Scientist: How does an antibody grip a surface where acidic and basic side chains share a helix, beside a strand with backbone groups available for hydrogen bonding? The site is on the Toprim domain of recombination protein RecR from Ureaplasma parvum serovar 3.

Target: TKLMIVTTNEDLERIESANIYNGLYHITNGEISLRKNVVIEHTNIKTIKERVLNGSFKEIIIATSYTHDGEVTADYIIRMLEDIKDLQIYRIGFGIP

Starting antibody Fv: VH: QVQLQESGPGLVKPSETLSLTCTVSGFPIIGNNWHWVRQAPGKGLEWLGVIRNLAVTEYNTPFTSRLTISVDTSKNQFSLKLSSVTAADTAVYYCARALTAYLDHWGQGTLVTVSS VL: EIVLTQSPDFQSVTPKEKVTITCRASQSIDDGLHWYQQKPDQSPKLLIKHASILLSGIPSRFSGSGSGTDFTLTINSLEAEDAATYYCQQSYDALYTFGQGTKLEIK

Modelled complex:
Amino acid sequence: TKLMIVTTNEDLERIESANIYNGLYHITNGEISLRKNVVIEHTNIKTIKERVLNGSFKEIIIATSYTHDGEVTADYIIRMLEDIKDLQIYRIGFGIP
Amino acid sequence: QVQLQESGPGLVKPSETLSLTCTVSGFPIIGNNWHWVRQAPGKGLEWLGVIRNLAVTEYNTPFTSRLTISVDTSKNQFSLKLSSVTAADTAVYYCARALTAYLDHWGQGTLVTVSS
Amino acid sequence: EIVLTQSPDFQSVTPKEKVTITCRASQSIDDGLHWYQQKPDQSPKLLIKHASILLSGIPSRFSGSGSGTDFTLTINSLEAEDAATYYCQQSYDALYTFGQGTKLEIK
């Protein structure tokens, strides 16, 4: 199945209202940020790997913002998952309209 | 594995439109970010723009009125059109892939000369 | 527009020397800085992402450091094959920019 990683519940609600996605969500509750002093421990990012290892996901969609913080967060997630075989990882940012 | 290949005319007349296609293999066109970068002879790299998620584009400021980047998902290709070219547009043009913020796969580049 | 200024433009170097190339950003870009190597008649090759993370397959003699406005690429023991032009690139802003390049030649 598919897992979409979003930053906030607001982003989840926007994607749901557009009726374009039929899969599960993981909400990080923030993005890694040097500027804002947000470290990974302030987020739900670290739990993603365990969820993927314990699930049957084949596709991971990283929908953090298209800002620097969102790209850093996306890259961290990609690196965390890179040793898991048979995953297809997509980068699709959903900005606020 | 992953290959990006630029194709298109090597010679374009002034005032016409430069049109290039990048054929992508080894990655799906969906879910990646597709960039164009150019390099005039003897000069440095110049970022032209990107298309993200099939439709979201960002163009470098000097090119906003002349540049169009688009995707053809059925052919796994993305394209560049640069209108109203002059000799200053003579360059090697590269297509490149980014999953996030850095260009980790590049095409071999294609020289486009703008000349009468 | 975020301007990246590299220093030096040009350096003639002896094998086995330590070489340092700098990139200075016109504003803070956190760690949104990436380094590329371009050998003559070749496409650029990504060496280092996010200021300091070395890509797989790149020799360990290459390293990167810095954050904010001042960034450094270091080659700890230069080899002849490292003769190339090096570029920094920022992704902090939506409009990416490259530095002007630093050309290394072998003495």
């Amino acid at each position: 199945t598919k897992l979409m990683i979003v930053t906030t519940n607001e982003d989840l609600e926007r994607i749901e209202s557009a009726n374009i996605y039929n899969g599960l969500y993981h909400i990080t509750n923030g993005e890694i940020s040097l500027r804002k002093n947000v470290v990974i421990e302030h987020t739900n990012i670290k739990t993603i790997k365990e969820r993927v290892l314990n699930g049957s996901f084949k596709e991971i969609i990283i929908a953090t913002s298209y800002t620097h913080d969102g790209e850093v967060t996306a890259d961290y997630i990609i690196r965390m998952l890179e040793d898991i075989k048979d995953l297809q990882i997509y980068r699709i940012g959903f900005g606020i309209p | 594995q992953v290959q990006l290949q630029e194709s298109g005319p090597g010679l374009v007349k002034p005032s016409e439109t430069l049109s290039l296609t990048c054929t992508v293999s080894g990655f799906p066109i969906i879910g990646n970010n597709w960039h164009w970068v150019r390099q005039a002879p003897g000069k440095g790299l110049e970022w032209l723009g990107v298309i993200r998620n099939l439709a979201v584009t960002e163009y470098n400021t000097p090119f906003t009125s002349r540049l169009t980047i688009s995707v053809d998902t059925s052919k796994n290709q993305f394209s560049l059109k640069l209108s109203s070219v002059t000799a200053a547009d003579t360059a090697v043009y590269y297509c490149a892939r980014a999953l996030t913020a850095y260009l980790d796969h590049w095409g071999q580049g294609t020289l486009v000369t703008v000349s009468s | 527009e975020i301007v990246l200024t590299q220093s030096p433009d040009f350096q003639s170097v002896t094998p086995k020397e330590k070489v340092t190339i700098t990139c200075r950003a016109s504003q803070s870009i956190d760690d949104g800085l990436h380094w590329y190597q371009q050998k003559p008649d070749q496409s650029p090759k990504l060496l280092i992402k996010h200021a300091s993370i070395l890509l797989s397959g790149i020799p360990s003699r290459f390293s990167g450091s810095g954050s904010g406005t001042d960034f450094t690429l270091t080659i700890n023991s230069l080899e002849a094959e490292d003769a190339a032009t090096y570029y920094c690139q920022q992704s902090y802003d939506a409009l990416y920019t490259f530095g002007q390049g630093t050309k290394l030649e072998i003495k």

Colleague: Every structure and binding outcome here comes from computation rather than experiment. H: and L: mark the heavy and light chains, target residues have no prefix, and numbering is sequential along each chain.

Initially, CDR-H3 lies against the helix bearing Glu71 and Asp75, which form salt bridges with H:Arg52 and L:Lys49, respectively.

Scientist: What happens with H:G31Q in CDR-H1 and H:T100V in CDR-H3?

Colleague: A predicted loss. H:Gly31 makes a backbone-to-backbone hydrogen bond with Arg91, whereas glutamine rests against Tyr90 instead. Valine keeps threonine's contacts with Ala74 and Asp75. New hydrogen bonds appear elsewhere, but apparently do not offset losing the strand pairing and the H:Arg52 salt bridge.

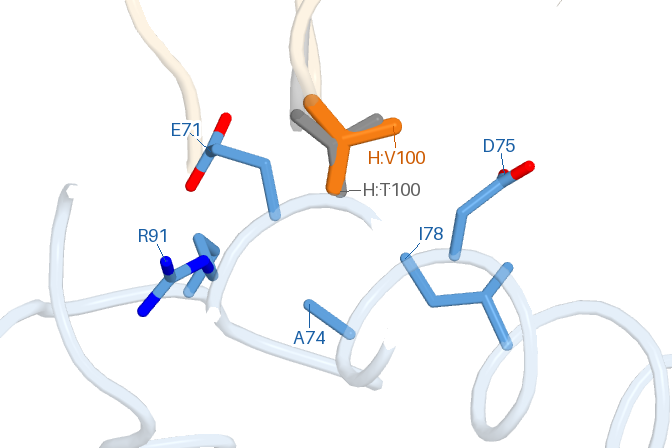
H:T100V near Ala74 and Asp75, with the old side chain gray, the new one orange and target residues blue. Each close-up shows one of several predicted models, with close polar atoms joined by dashes; some don't hold up in repeat predictions, and the text doesn't count them.

Scientist: And H:Y102H in CDR-H3 with L:Y92N in CDR-L3?

Colleague: The predicted loss is large. In the current lead, H:Tyr102 lies against Asp75 and hydrogen-bonds to it, while L:Tyr92 leans on His68. Smaller side chains may cover these patches poorly, but the variant cannot be placed reliably.

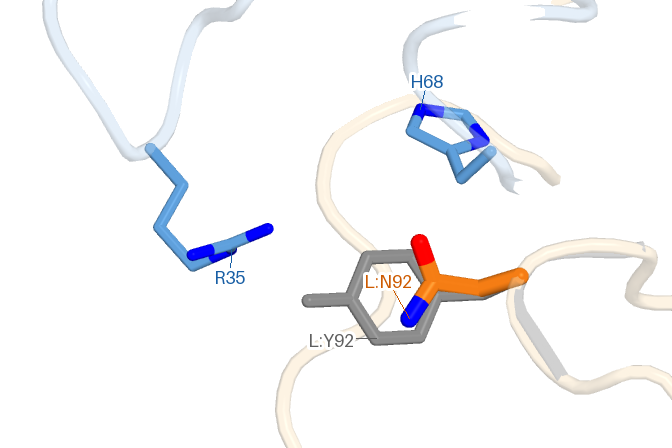
L:Y92N beside Arg35 and His68, overlaid on the earlier pose.

Scientist: What about H:T100N and H:A101H, neighbors in CDR-H3?

Colleague: They bring a large predicted loss, with no dependable binding geometry. Threonine and alanine sit against the helix, the alanine at Glu71, so there may be little room for bigger replacements.

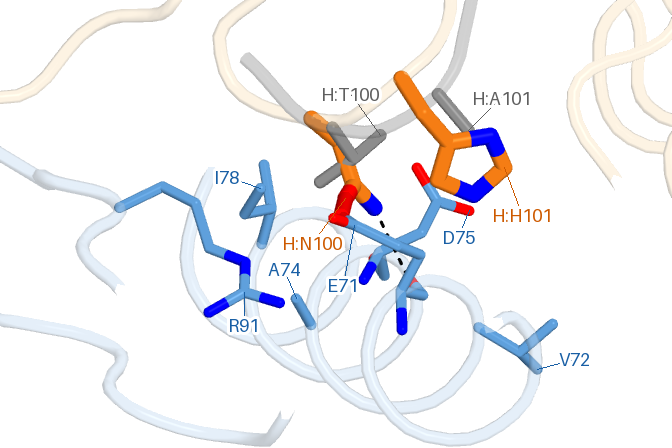
H:T100N and H:A101H near Glu71, Ala74 and Asp75.

Scientist: How does the framework substitution L:K49Q fare with L:Y92I?

Colleague: It gives a predicted loss. Glutamine hydrogen-bonds to Arg79, removing a close pairing of positive charges, but gives up lysine's salt bridge to Asp75. Isoleucine still meets His68, while L:Asp30 loses its packing on Leu34 and His68. The bridge may be worth more than the relieved repulsion, though neither substitution is isolated.

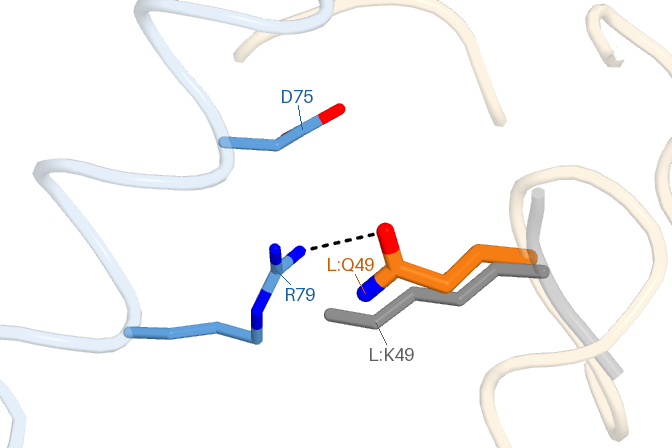
L:K49Q with Asp75 and Arg79.

Scientist: Suppose H:R52I in CDR-H2 accompanies H:L99Q in CDR-H3.

Colleague: That is a large predicted loss, and the new contacts are uncertain. H:Arg52 normally touches Tyr66 and pairs with Glu71, a charge interaction isoleucine cannot supply. Glutamine also puts a polar amide where leucine nestles against Ile78 and Arg91.

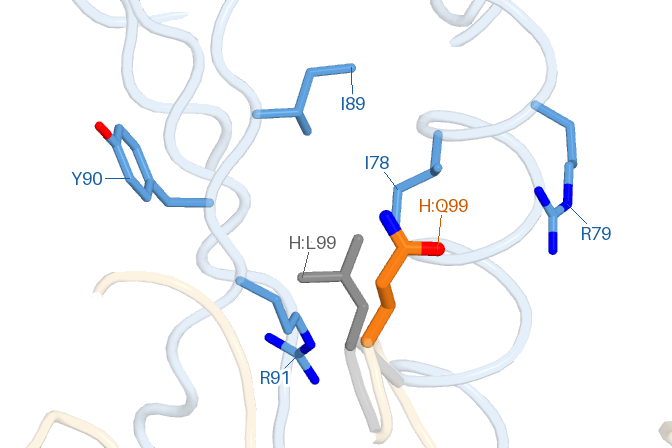
H:L99Q near Ile78, Ile89 and Arg91.

Scientist: What do H:I30V in CDR-H1 and H:A101G do?

Colleague: They produce a predicted loss. Either residue at H:30 only grazes Tyr90. Glycine trades alanine's packing against Glu71 for a backbone hydrogen bond, and L:Asp30 leaves His68. Losing the methyl group may loosen the loop.

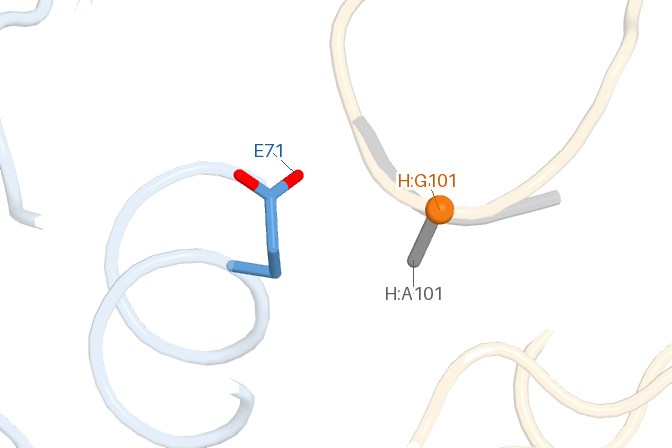
H:A101G beside Glu71.

Scientist: And H:I30K with H:A101R, at the same positions?

Colleague: A large predicted loss follows, without a trustworthy arrangement. Arginine might seem a natural partner for Glu71, but it may not fit where alanine does. The lysine, replacing a marginal Tyr90 contact, could also contribute.

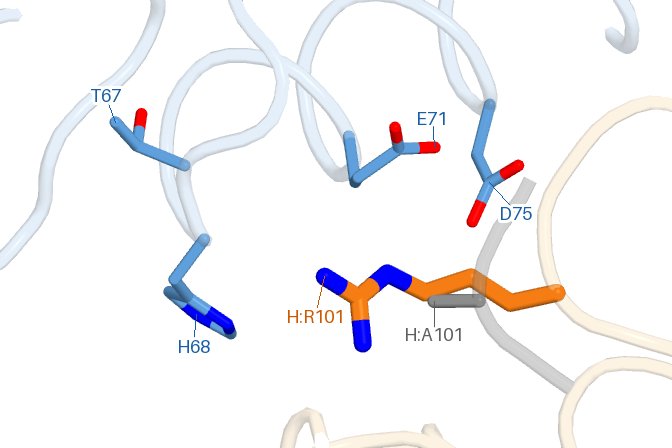
H:A101R among His68, Glu71 and Asp75.

Scientist: What comes of H:T100K and H:Y102R?

Colleague: Again, a large predicted loss. Both original residues fit against Asp75, and the variant has no reliable placement. Positive charge near an acid seems insufficient to replace that fit.

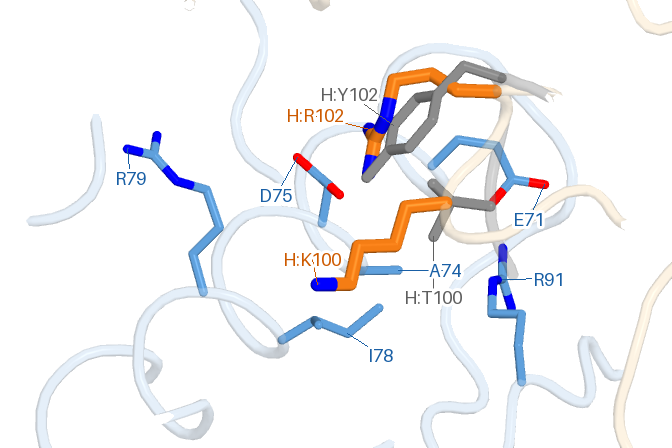
H:T100K and H:Y102R around Ala74 and Asp75, overlaid on the earlier pose.

Scientist: How about H:R52G with H:Y102Q?

Colleague: This variant shows a large predicted loss. Glycine gives up both Tyr66 packing and the Glu71 salt bridge, merely brushing Gly93. Glutamine hardly reaches Asp75. The hold on both helix acids weakens, which probably outweighs a new backbone hydrogen bond from H:Ala101 to Glu71.

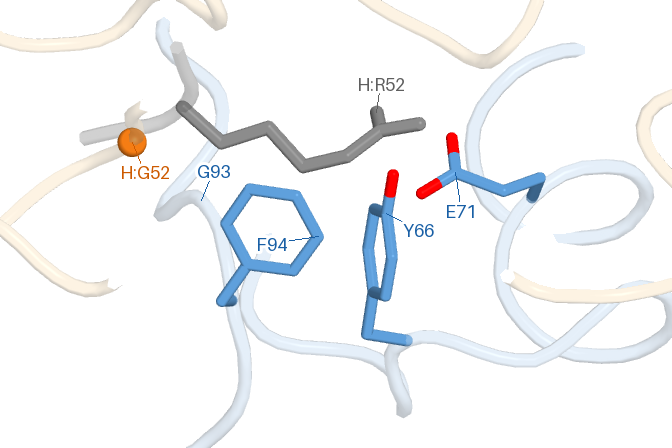
H:R52G with Tyr66, Glu71 and Gly93.

Scientist: What of H:P28S in CDR-H1 and L:A94K in CDR-L3?

Colleague: Predicted binding is essentially unchanged, so neither is kept. Serine loses only proline's faint contacts with Gln88 and Tyr90, and neither residue at L:94 steadily engages the target.

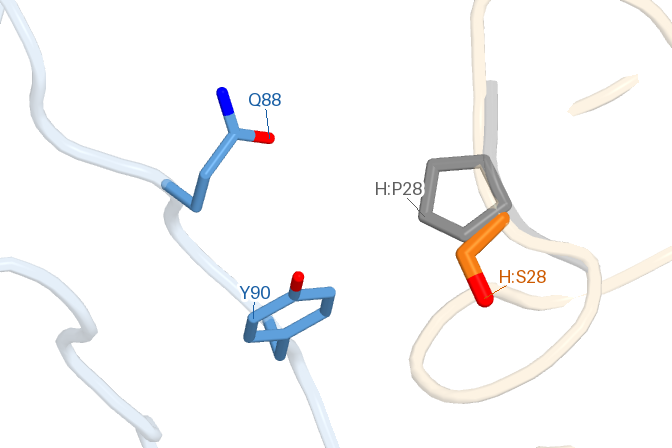
H:P28S near Gln88 and Tyr90.

Scientist: Take H:N32H in CDR-H1 with L:Y92E.

Colleague: The result is a large predicted loss, with the complex poorly defined. H:Asn32 only skims Arg91, so its contacts explain little. Glutamate removes the ring against His68 and may add unwelcome charge near an already acidic CDR-L1.

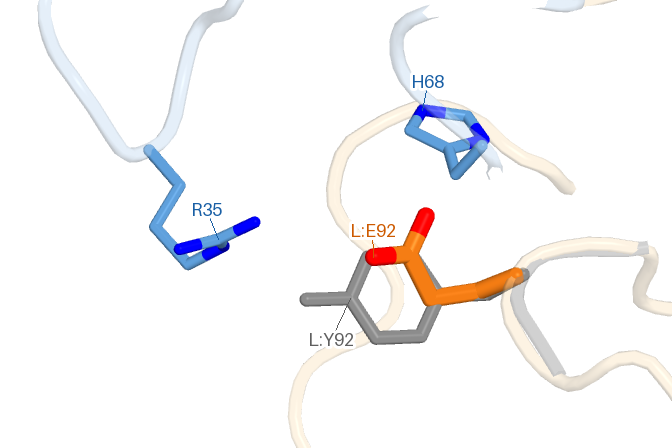
L:Y92E beside Arg35 and His68, overlaid on the earlier pose.

Scientist: What about L:D30N in CDR-L1 with L:Y92F?

Colleague: A large predicted loss, conservative as they look. L:Asp30 touches Leu34 and His68 but lies near the like-charged Asp69, so neutralizing it could seem helpful, and phenylalanine retains the ring. With no credible pose for the variant, the contacts leave this unexplained.

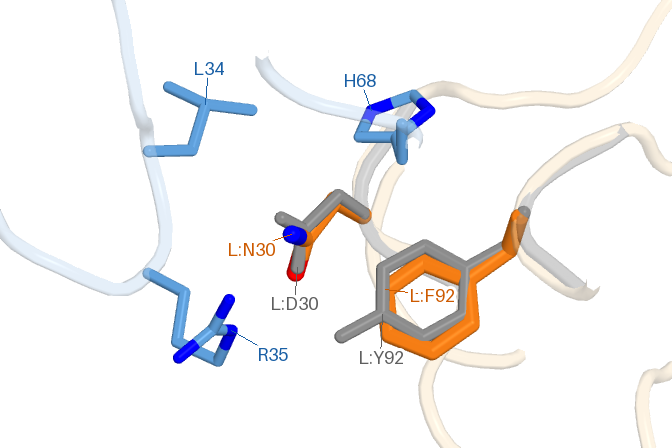
L:D30N and L:Y92F near Leu34 and His68, overlaid on the earlier pose.

Scientist: And H:L99K with L:D30E?

Colleague: A predicted gain, making this the current lead. Lysine preserves leucine's packing against Ile78 and Arg91 and adds a hydrogen bond to the Ile89 backbone. Its hydrocarbon stem and charged tip plausibly suit both jobs. Glutamate keeps Leu34 and reaches Arg35 in place of His68, still near Asp69. Some CDR-L2 packing on the helix is lost, and neither substitution can take sole credit.

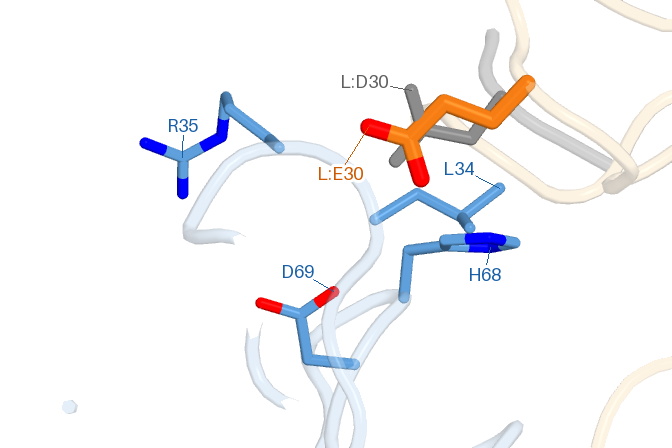
L:D30E among Leu34, Arg35, His68 and Asp69.

Scientist: On that background, what do L:K49R and the adjacent CDR-L2 substitution L:H50R do?

Colleague: They yield a predicted gain, and both carry forward. L:Arg49 retains the Asp75 salt bridge and now lies against Arg79 despite their like charges. Where histidine scarcely meets Val72 and Asp75, L:Arg50 packs against the valine and forms a salt bridge with the aspartate. Arginine's reach probably helps enclose that acid.

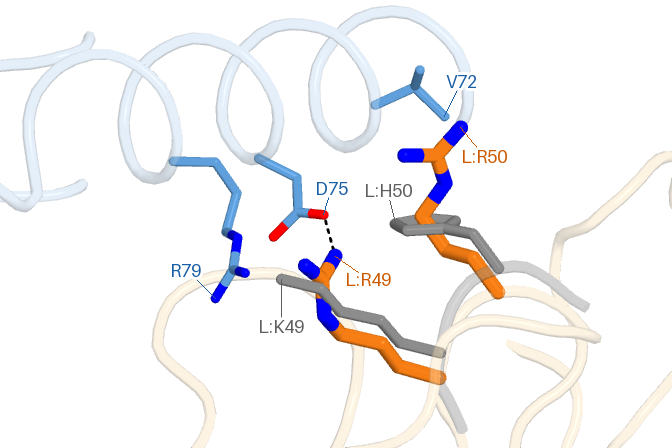
L:K49R and L:H50R with Val72, Asp75 and Arg79.

Scientist: How does H:N33Y in CDR-H1 fare with H:R52L?

Colleague: It suffers a large predicted loss, and its orientation is uncertain. H:Asn33 lightly touches Tyr66 and Glu71, while H:Arg52 rests on Tyr66. Tyrosine may crowd that corner, and leucine lacks arginine's length and charge.

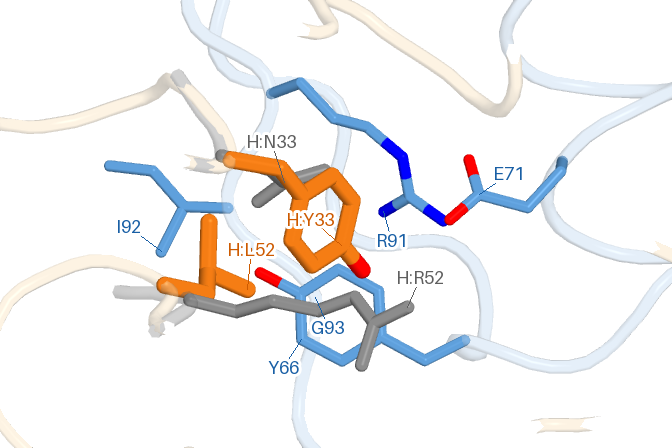
H:N33Y and H:R52L near Tyr66 and Glu71, overlaid on the earlier pose.

Scientist: And H:N33G with H:Y102F?

Colleague: There is little predicted change, and the current lead stays. Glycine drops asparagine's faint contacts. Phenylalanine still lies against Asp75 without the hydrogen bond, while H:Asn53 gains contacts with Tyr66 and the Gly93 backbone. The ring may matter more than its hydroxyl, although compensation could hide a cost.

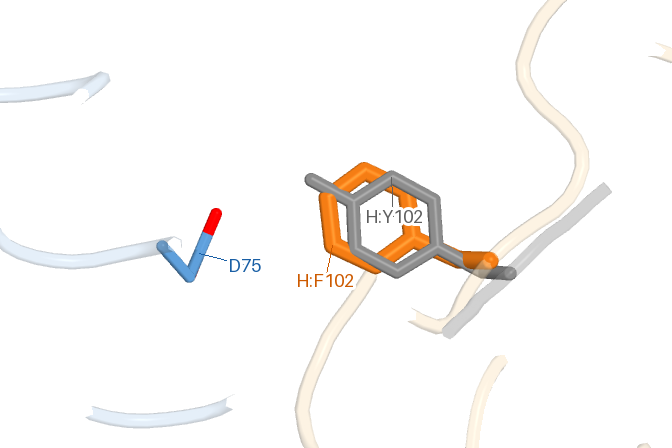
H:Y102F beside Asp75.

Scientist: What happens with H:A55G and H:V56I in CDR-H2?

Colleague: A predicted gain, and both are kept. Neither original residue steadily touches the target, but the larger isoleucine reaches Tyr66. Glycine makes no lasting contact, though it may let the loop adjust, since H:Leu54 now settles against Ile92.

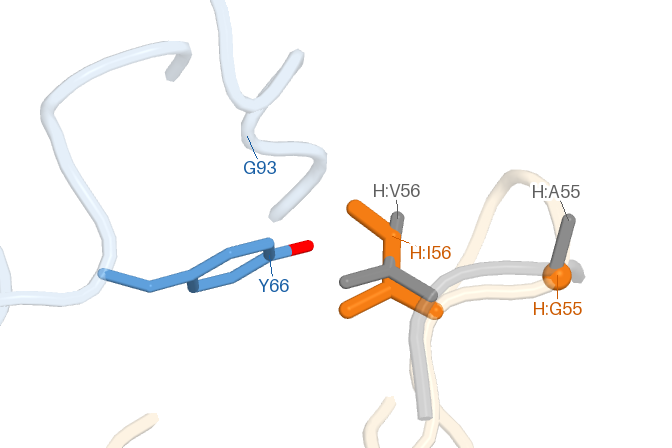
H:A55G and H:V56I with Tyr66 and Gly93.

Scientist: Which design is best overall?

Colleague: That one, with a large predicted gain over the start and a confidently modelled interface. It carries H:A55G, H:V56I, H:L99K, L:D30E, L:K49R and L:H50R.

Final design: VH: QVQLQESGPGLVKPSETLSLTCTVSGFPIIGNNWHWVRQAPGKGLEWLGVIRNLGITEYNTPFTSRLTISVDTSKNQFSLKLSSVTAADTAVYYCARAKTAYLDHWGQGTLVTVSS VL: EIVLTQSPDFQSVTPKEKVTITCRASQSIEDGLHWYQQKPDQSPKLLIRRASILLSGIPSRFSGSGSGTDFTLTINSLEAEDAATYYCQQSYDALYTFGQGTKLEIK

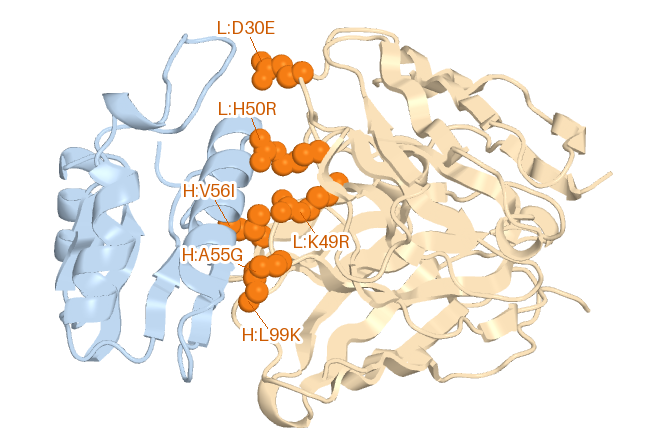
The final complex, with the target pale blue, the binder pale orange and substituted side chains as orange spheres.

Scientist: So what does this target want from a binder?

Colleague: The predictions favor well-placed positive charges at the helix acids: H:Arg52 at Glu71, and L:Arg49 and L:Arg50 at Asp75, alongside a tyrosine or phenylalanine ring at H:102. Compact H:Thr100 and H:Ala101 fit against the helix. Along the strand, they favor backbone pairing through H:Gly31 and a long hydrogen-bond donor at H:99. Hydrophobic H:Leu54 covers Ile92 and Phe94, H:Ile56 covers Tyr66, and L:Glu30, L:Asp31 and L:Tyr92 surround His68.

Because substitutions come in pairs, individual preferences remain inferences. Still, the predictions argue against replacing H:Arg52 or L:Tyr92, neutralizing L:49, or putting bulky residues at H:100 and H:101, even positively charged ones.